Interviewer: The target is the nitrogenase-stabilizing/protective protein NifW from Rhodospirillum centenum: MRLIDTLMRLSAAEEFFEVLAVPYDPAVLRVARLHILRRMGERLSGTDLAALPDGAVRALARSALEAAYAEFTRTRPIDARVFQVLKTARHPRGRSFVPLSSLRR

The starting antibody Fv, numbered sequentially along each chain, is: VH: QVQLVQSGAEVKKPGSSVKVSCKASGGTFLDYEIHWVRQAPGQGLEWMGGIILYFGTTDYNQRFKGRVTITADESTSTAYMELSSLRSEDTAVYYCARIDSTFYLMFAFDYWGQGTLVTVSS VL: DIVMTQTPLSLSVTPGQPASISCRSSQSLKNIFLGTQLHWYLQKPGQSPQLLIWFISKRFSGVPDRFSGSGSGTDFTLKISRVEAEDVGVYYCMQGDYKPYTFGQGTKLEIK

Co-folded model of the target and the binder:
Amino acid sequence: MRLIDTLMRLSAAEEFFEVLAVPYDPAVLRVARLHILRRMGERLSGTDLAALPDGAVRALARSALEAAYAEFTRTRPIDARVFQVLKTARHPRGRSFVPLSSLRR
Amino acid sequence: QVQLVQSGAEVKKPGSSVKVSCKASGGTFLDYEIHWVRQAPGQGLEWMGGIILYFGTTDYNQRFKGRVTITADESTSTAYMELSSLRSEDTAVYYCARIDSTFYLMFAFDYWGQGTLVTVSS
Amino acid sequence: DIVMTQTPLSLSVTPGQPASISCRSSQSLKNIFLGTQLHWYLQKPGQSPQLLIWFISKRFSGVPDRFSGSGSGTDFTLKISRVEAEDVGVYYCMQGDYKPYTFGQGTKLEIK
Repeated sequence: MRLIDTLMRLSAAEEFFEVLAVPYDPAVLRVARLHILRRMGERLSGTDLAALPDGAVRALARSALEAAYAEFTRTRPIDARVFQVLKTARHPRGRSFVPLSSLRR
Repeated sequence: QVQLVQSGAEVKKPGSSVKVSCKASGGTFLDYEIHWVRQAPGQGLEWMGGIILYFGTTDYNQRFKGRVTITADESTSTAYMELSSLRSEDTAVYYCARIDSTFYLMFAFDYWGQGTLVTVSS
Repeated sequence: DIVMTQTPLSLSVTPGQPASISCRSSQSLKNIFLGTQLHWYLQKPGQSPQLLIWFISKRFSGVPDRFSGSGSGTDFTLKISRVEAEDVGVYYCMQGDYKPYTFGQGTKLEIK
């Protein structure tokens, strides 16, 4: 099966990160999943992925997912300071990611 | 059960500001997005902006040109929308509405507040 | 901004008869990963809007099965197989694929 067909069949945000081998913080994904997928799709909207070999699809999709995800790990300094001061630090910026494959126990 | 309860109706003069509150109950507040949608008398619905509560990240409809400010207070589970430099055409019912950040692939408003009438007149 | 155009703007229906409302977007609502975020709301007289159909065709909790949605690309349809008195109100389509989120101008459903 072609990689683009695999990506278009995915039904959970976590699967995109796993298939493309992109680490993520589950807390970020829990609340930003729809926004991340929207941004990923927007970044690829000008490209006919079906016309590309799997290697090119993987590189473009991975780059788009990484960029979309990064938008939600860079909290604006003013908003982050105000929000963090009013609340206990719950998810420090730059927290390590836990891919599904690493959850073996 | 999720409920959104808004502050009461307001009458304002042109050039002033209004701040509408939206208190959420029946869930985990930080798992929500709170969005604001207005409806002028006899007119349709217009999205104004929203906040992803976990991050405090806001996004606004550029039609309001920085007149809208959306904030939240986790300690009271309350979101706020402030509209400044009021004009007569800002007379409308203002709704808050929720997107569940943690659920499904949808940007649908599944629960709405009761609405707050803001009347701008001299 | 994506313009959502509803037809008809007003609809008068005899109880028990079907109704159909069309919603057309000014550009395609296809996101290859997110899908098509096309939703329908009903605003009953004197009430807040309520979610009716999400993701083109999925009924929200408590919505009767006489309501159905369909469509793709730029053309979407809400159908009511048998209109009842409680269905009176204004129906809005909305797209959530692109910001700003935009609504159709509304379709007022009345009972004849």

Designer: Every structure and binding outcome here comes from computational prediction rather than measurement.

Interviewer: Heavy Phe107, in CDR-H3, has no assignable contacts, since the starting design lacks a reliable pose. Does heavy Phe107Tyr bring about stronger binding?

Designer: No; predicted binding roughly matches the start, which remains the incumbent. The mutant's placement is also uncertain, so contacts cannot explain the result.

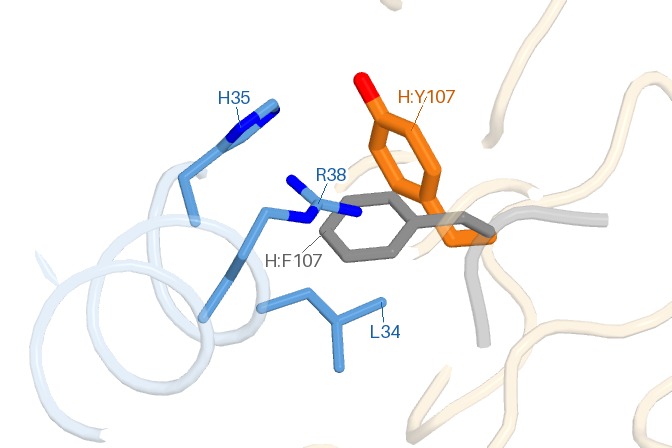
Heavy Phe107Tyr is shown with the old side chain gray, the new one orange, and target Leu34, His35 and Arg38 blue. Dashes in these pictures mark polar contacts in a single prediction; some don't hold up in repeat predictions, and the text doesn't count them.

Interviewer: Light Asn31, in CDR-L1, likewise has no assignable partners. Rate light Asn31Leu: helps, hurts, or neutral?

Designer: It helps slightly in the prediction, and this mutant becomes the incumbent. A pose emerges with the leucine against target Arg38, Gly41 and Glu42. A nonpolar side chain may suit the carbon portions of those residues better than an amide does.

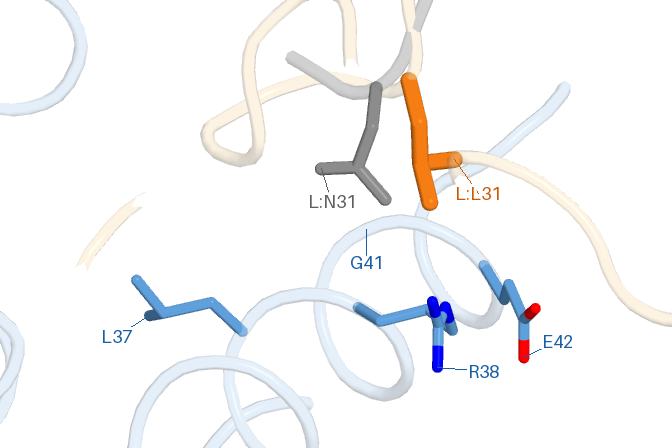
Light Asn31Leu appears with target Leu37, Arg38, Gly41 and Glu42.

Interviewer: Light Phe33, in the same loop, rests against target Leu7, Met8, Phe16 and Met40. Does light Phe33Leu raise, lower, or preserve binding?

Designer: It lowers predicted binding, and the antibody can no longer be placed reliably. That hydrophobic patch probably needs the ring's broad surface, which leucine cannot supply.

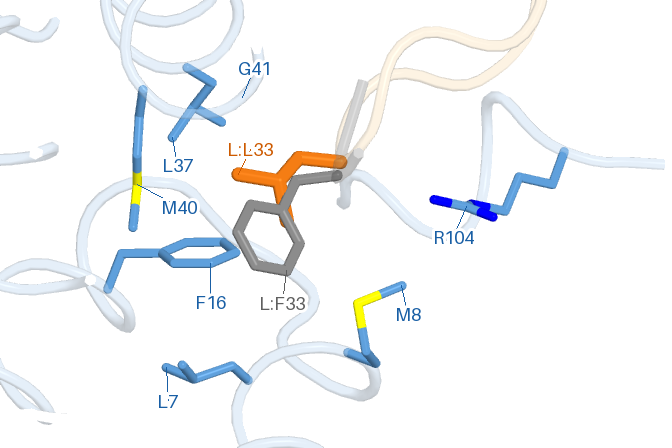
Light Phe33Leu is drawn with target Leu7, Met8, Phe16 and Met40.

Interviewer: Heavy Phe55, in CDR-H2, touches target Val28, Val31 and Ala32. Where does heavy Phe55Val land relative to the incumbent?

Designer: Above it in the predictions, so it takes over. Valine keeps target Val28 and adds a backbone hydrogen bond to target Thr75. Heavy Ile52 gains target Val31 and Phe72, and heavy Tyr54 gains target Ala27, though light Leu31 loses target Gly41 and Glu42. Less bulk seems to let the neighboring loop residues settle closer.

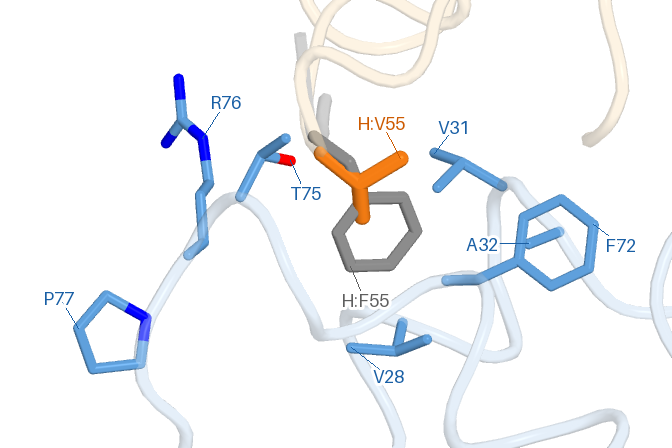
Heavy Phe55Val is shown with target Val28, Val31, Ala32 and Thr75.

Interviewer: Light Ile32, in CDR-L1, contacts target Met8 and Gly41. Would the light Ile32Tyr mutant bind less well than the incumbent?

Designer: Yes, less well, as modelled. Tyrosine reaches target Leu44 and Leu49 and hydrogen-bonds to the backbone of target Thr47 and Leu49. The pose shifts, separating light Leu31 from target Arg38 and light Leu34 from target Leu34. Accommodating the ring apparently costs more than the new bonds repay.

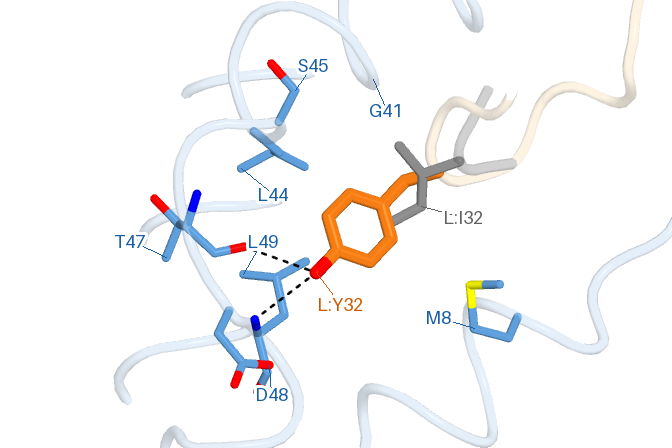
Light Ile32Tyr appears with target Met8, Gly41, Leu44, Thr47 and Leu49.

Interviewer: In the incumbent, heavy Phe107 lies against target Leu34, His35 and Arg38. Would heavy Phe107Asn hurt how the antibody sticks?

Designer: Yes, it's predicted to hurt. Asparagine retains only target Leu34, and light Tyr101 loses its hydrogen bond and packing with target Arg38. Despite new contacts from heavy Tyr104, the short amide probably leaves this spot underfilled.

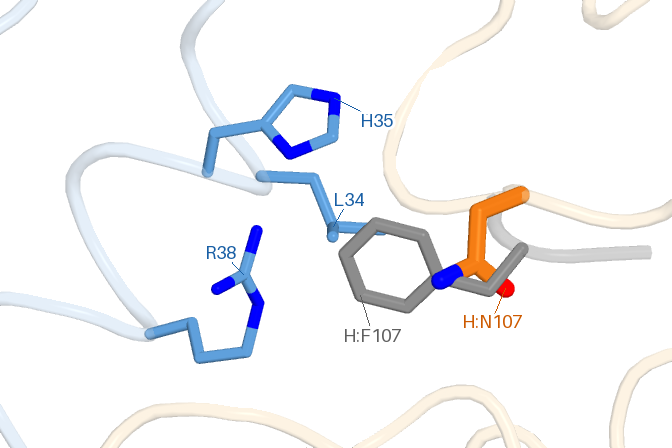
Heavy Phe107Asn is drawn with target Leu34, His35 and Arg38.

Interviewer: Does heavy Phe107Gln, replacing that same ring, give stronger binding than the incumbent's?

Designer: No; computed binding is about equal, and phenylalanine stays. Glutamine touches target Leu34 and hydrogen-bonds to target His35, so its extra reach over asparagine may compensate for the ring. However, the pose also moves, bringing heavy Thr28 and Leu30 onto the target's C-terminal stretch, which clouds that explanation.

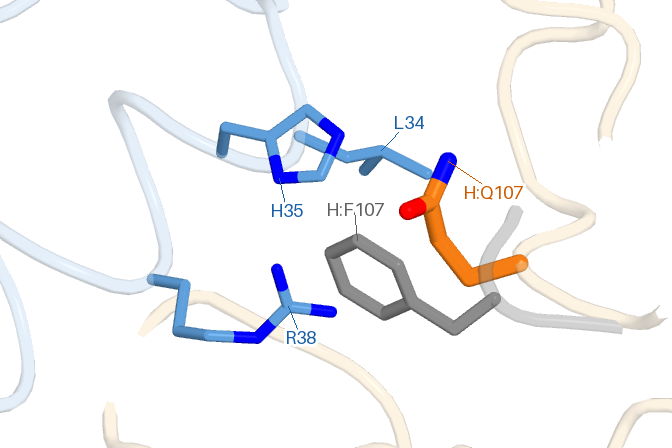
Heavy Phe107Gln is shown with target Leu34, His35 and Arg38, the old binder overlaid on the new pose.

Interviewer: Heavy Glu33, in CDR-H1, touches and hydrogen-bonds to target His35. How do you rate heavy Glu33Gln: helpful, harmful, or neutral?

Designer: Very harmful, by prediction, and no dependable pose remains. Glutamine is nearly the same size but uncharged, which suggests that the contact with the histidine depends on a carboxylate.

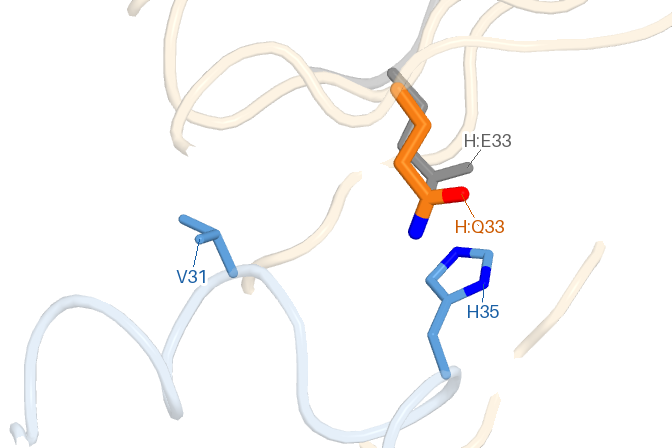
Heavy Glu33Gln appears with target Val31 and His35.

Interviewer: Light Asp97, in CDR-L3, only grazes target Arg38. Consider light Asp97Glu. Does it raise, lower, or preserve binding?

Designer: It preserves predicted binding, so the incumbent stands. The pose shifts, with a backbone hydrogen bond from this position to target Arg38 and a salt bridge from heavy Glu74 to target Arg81, while some light chain packing disappears. Gains and losses may cancel.

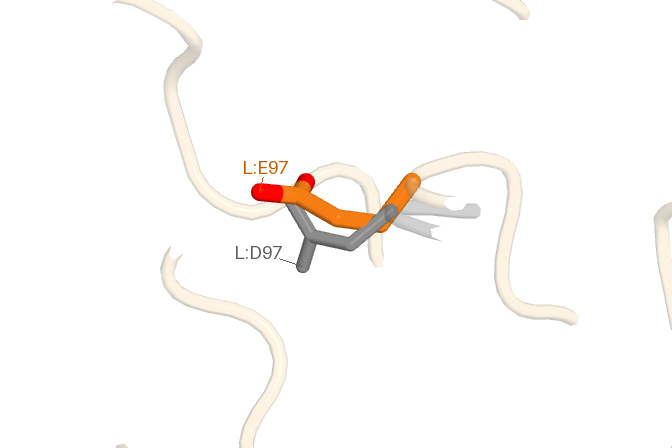
Light Asp97Glu is shown with no target residue near enough to draw.

Interviewer: Heavy Thr57, in CDR-H2, leans on target Phe72. Where does heavy Thr57Asp land against the incumbent?

Designer: Below it, as computed. Aspartate still meets target Phe72, but the antibody shifts, parting heavy Val55 from target Val28 and heavy Phe107 from target Arg38. A charge that prefers water is probably a poor neighbor for that aromatic ring.

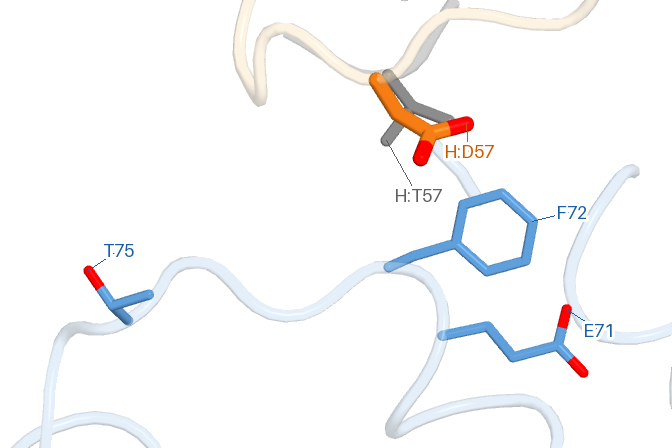
Heavy Thr57Asp is drawn with target Glu71, Phe72 and Thr75.

Interviewer: Heavy Thr102, in CDR-H3, has no consistent partner on the target. Would heavy Thr102Val bind less well?

Designer: No, it is expected to bind about as well, and threonine stays. Valine picks up target Arg30 and Ser96, and other heavy chain contacts appear, while light Leu34 loses target Leu34. Added contacts evidently need not improve a design.

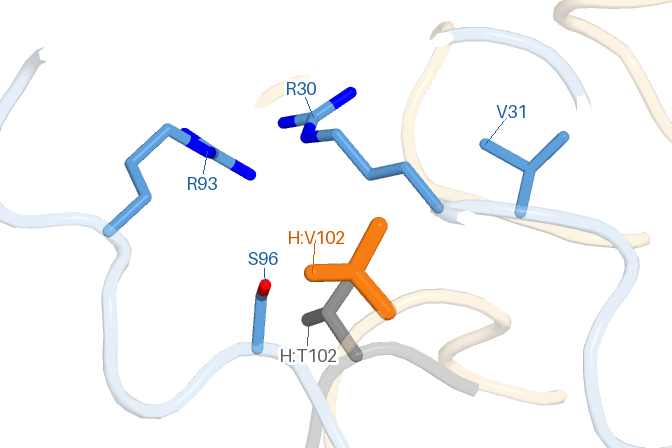
Heavy Thr102Val appears with target Arg30, Val31, Arg93 and Ser96.

Interviewer: Heavy Ile52, in CDR-H2, nestles among target Val31, His35 and Phe72. Would heavy Ile52Ser hurt the antibody's hold?

Designer: Yes, it's predicted to hurt badly, leaving no trustworthy placement. Isoleucine bridges two helical segments of the target, and small, polar serine presumably cannot fill that largely hydrophobic space.

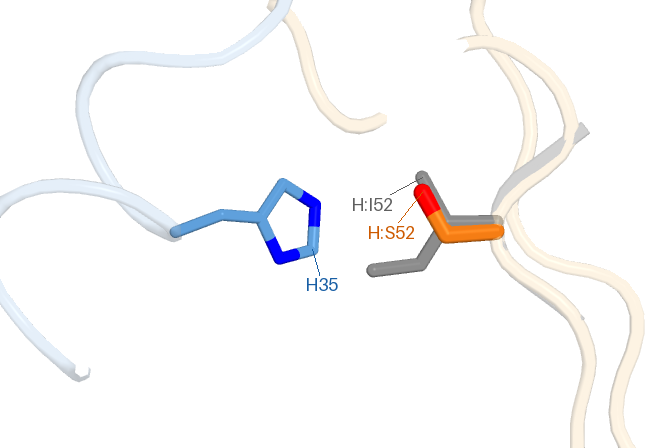
Heavy Ile52Ser is shown with target His35, the old binder overlaid on the new pose.

Interviewer: Return to heavy Glu33 and its hydrogen bond with target His35. Does heavy Glu33Asp bring about stronger binding?

Designer: No; modelled binding about matches the incumbent, which keeps glutamate. Aspartate maintains the hydrogen bond while the pose shifts and CDR-H2 rearranges its contacts. Set beside glutamine, this suggests that charge matters more here than length.

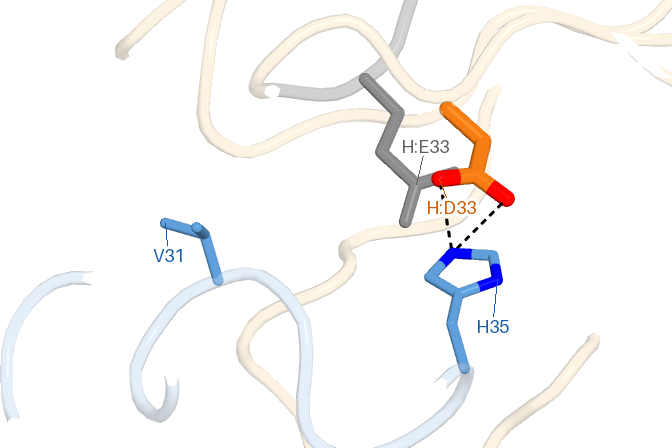
Heavy Glu33Asp is drawn with target Val31 and His35.

Interviewer: Rate heavy Glu33Tyr, at that same contact with target His35: helps, hurts, or neutral?

Designer: It hurts in the prediction, and the pose becomes uncertain. Tyrosine can form hydrogen bonds, but it is bulky and uncharged. The result fits a preference for an acid here.

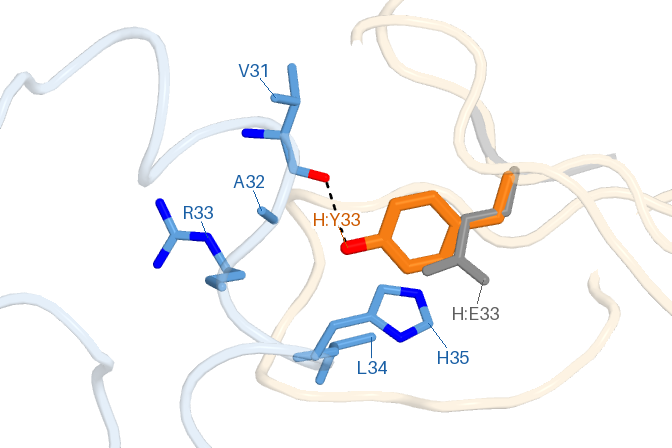
Heavy Glu33Tyr appears with target Val31 through His35, the old binder overlaid on the new pose.

Interviewer: Light Lys99, in CDR-L3, sits near target Arg38, which is also positive. Does light Lys99Glu raise, lower, or preserve binding?

Designer: It raises predicted binding, making this mutant the incumbent. Glutamate forms salt bridges with target Arg38 and Arg39, and heavy Asp59 gains one with target Arg39. Reversing the charge likely turns repulsion into attraction.

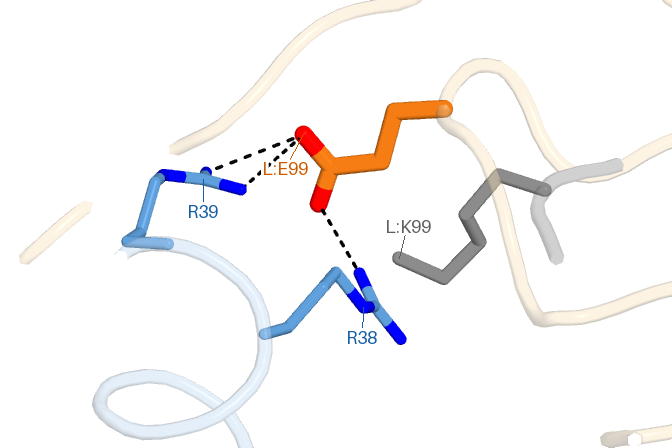
Light Lys99Glu is shown with target Arg38 and Arg39.

Interviewer: In this incumbent, heavy Val55 makes a backbone hydrogen bond to target Thr75. Where does heavy Val55Tyr land?

Designer: Far below the incumbent, as predicted. Tyrosine contacts target Val31, Phe72, Leu100 and Leu103, but the pose changes. Heavy Tyr54 loses target Ala27, heavy Thr57 loses target Phe72, and heavy Asp59 loses its bridge to target Arg39. As with phenylalanine, a large ring here seems to keep its neighbors from seating well.

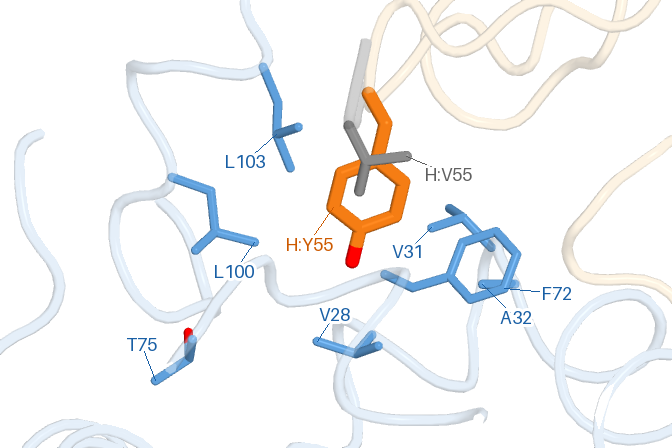
Heavy Val55Tyr is drawn with target Val31, Phe72, Thr75, Leu100 and Leu103.

Interviewer: Which design ranks best overall?

Designer: The one carrying the substitutions light Asn31Leu, heavy Phe55Val and light Lys99Glu. It is predicted to bind far better than the start, with moderate confidence in its interface: VH: QVQLVQSGAEVKKPGSSVKVSCKASGGTFLDYEIHWVRQAPGQGLEWMGGIILYVGTTDYNQRFKGRVTITADESTSTAYMELSSLRSEDTAVYYCARIDSTFYLMFAFDYWGQGTLVTVSS VL: DIVMTQTPLSLSVTPGQPASISCRSSQSLKLIFLGTQLHWYLQKPGQSPQLLIWFISKRFSGVPDRFSGSGSGTDFTLKISRVEAEDVGVYYCMQGDYEPYTFGQGTKLEIK

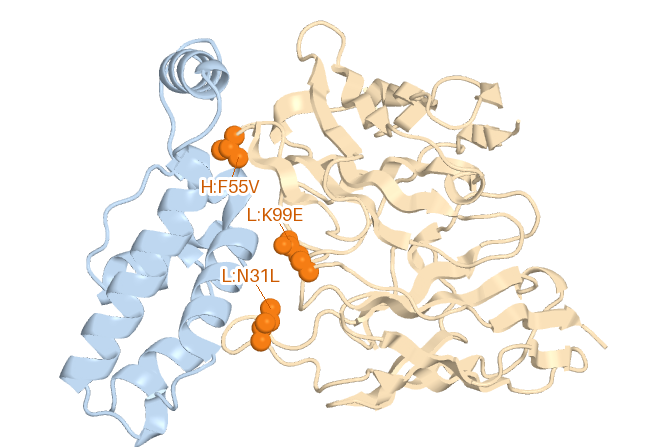
The whole complex is shown with the target pale blue, the antibody pale orange, and side chains that differ from the start as orange spheres.

Interviewer: What does this target want from a binder?

Designer: The predictions favor hydrophobic packing along the target's helical stretch from Val31 to Gly41, supported by well-placed acids. On the heavy chain, that means Ile52 between target Val31, His35 and Phe72, glutamate or aspartate at 33 facing target His35, and compact valine at 55. Heavy 107 seems to need enough reach to meet target His35, as phenylalanine and glutamine do. Heavy Tyr54 and Phe103 also pack broadly, though no mutant tests them.

On the light chain, the predictions favor Phe33 against target Met8, Phe16 and Met40, isoleucine at 32 and, slightly, leucine at 31. Light 99 does better as an acid facing target Arg38 and Arg39.

They disfavor large rings at heavy 55 or light 32, an acid at heavy 57, a neutral residue at heavy 33, short polar side chains at heavy 52 or 107, and loss of the ring at light 33. Contacts gained by shifting the whole pose tend to cost existing ones, without improving predicted binding.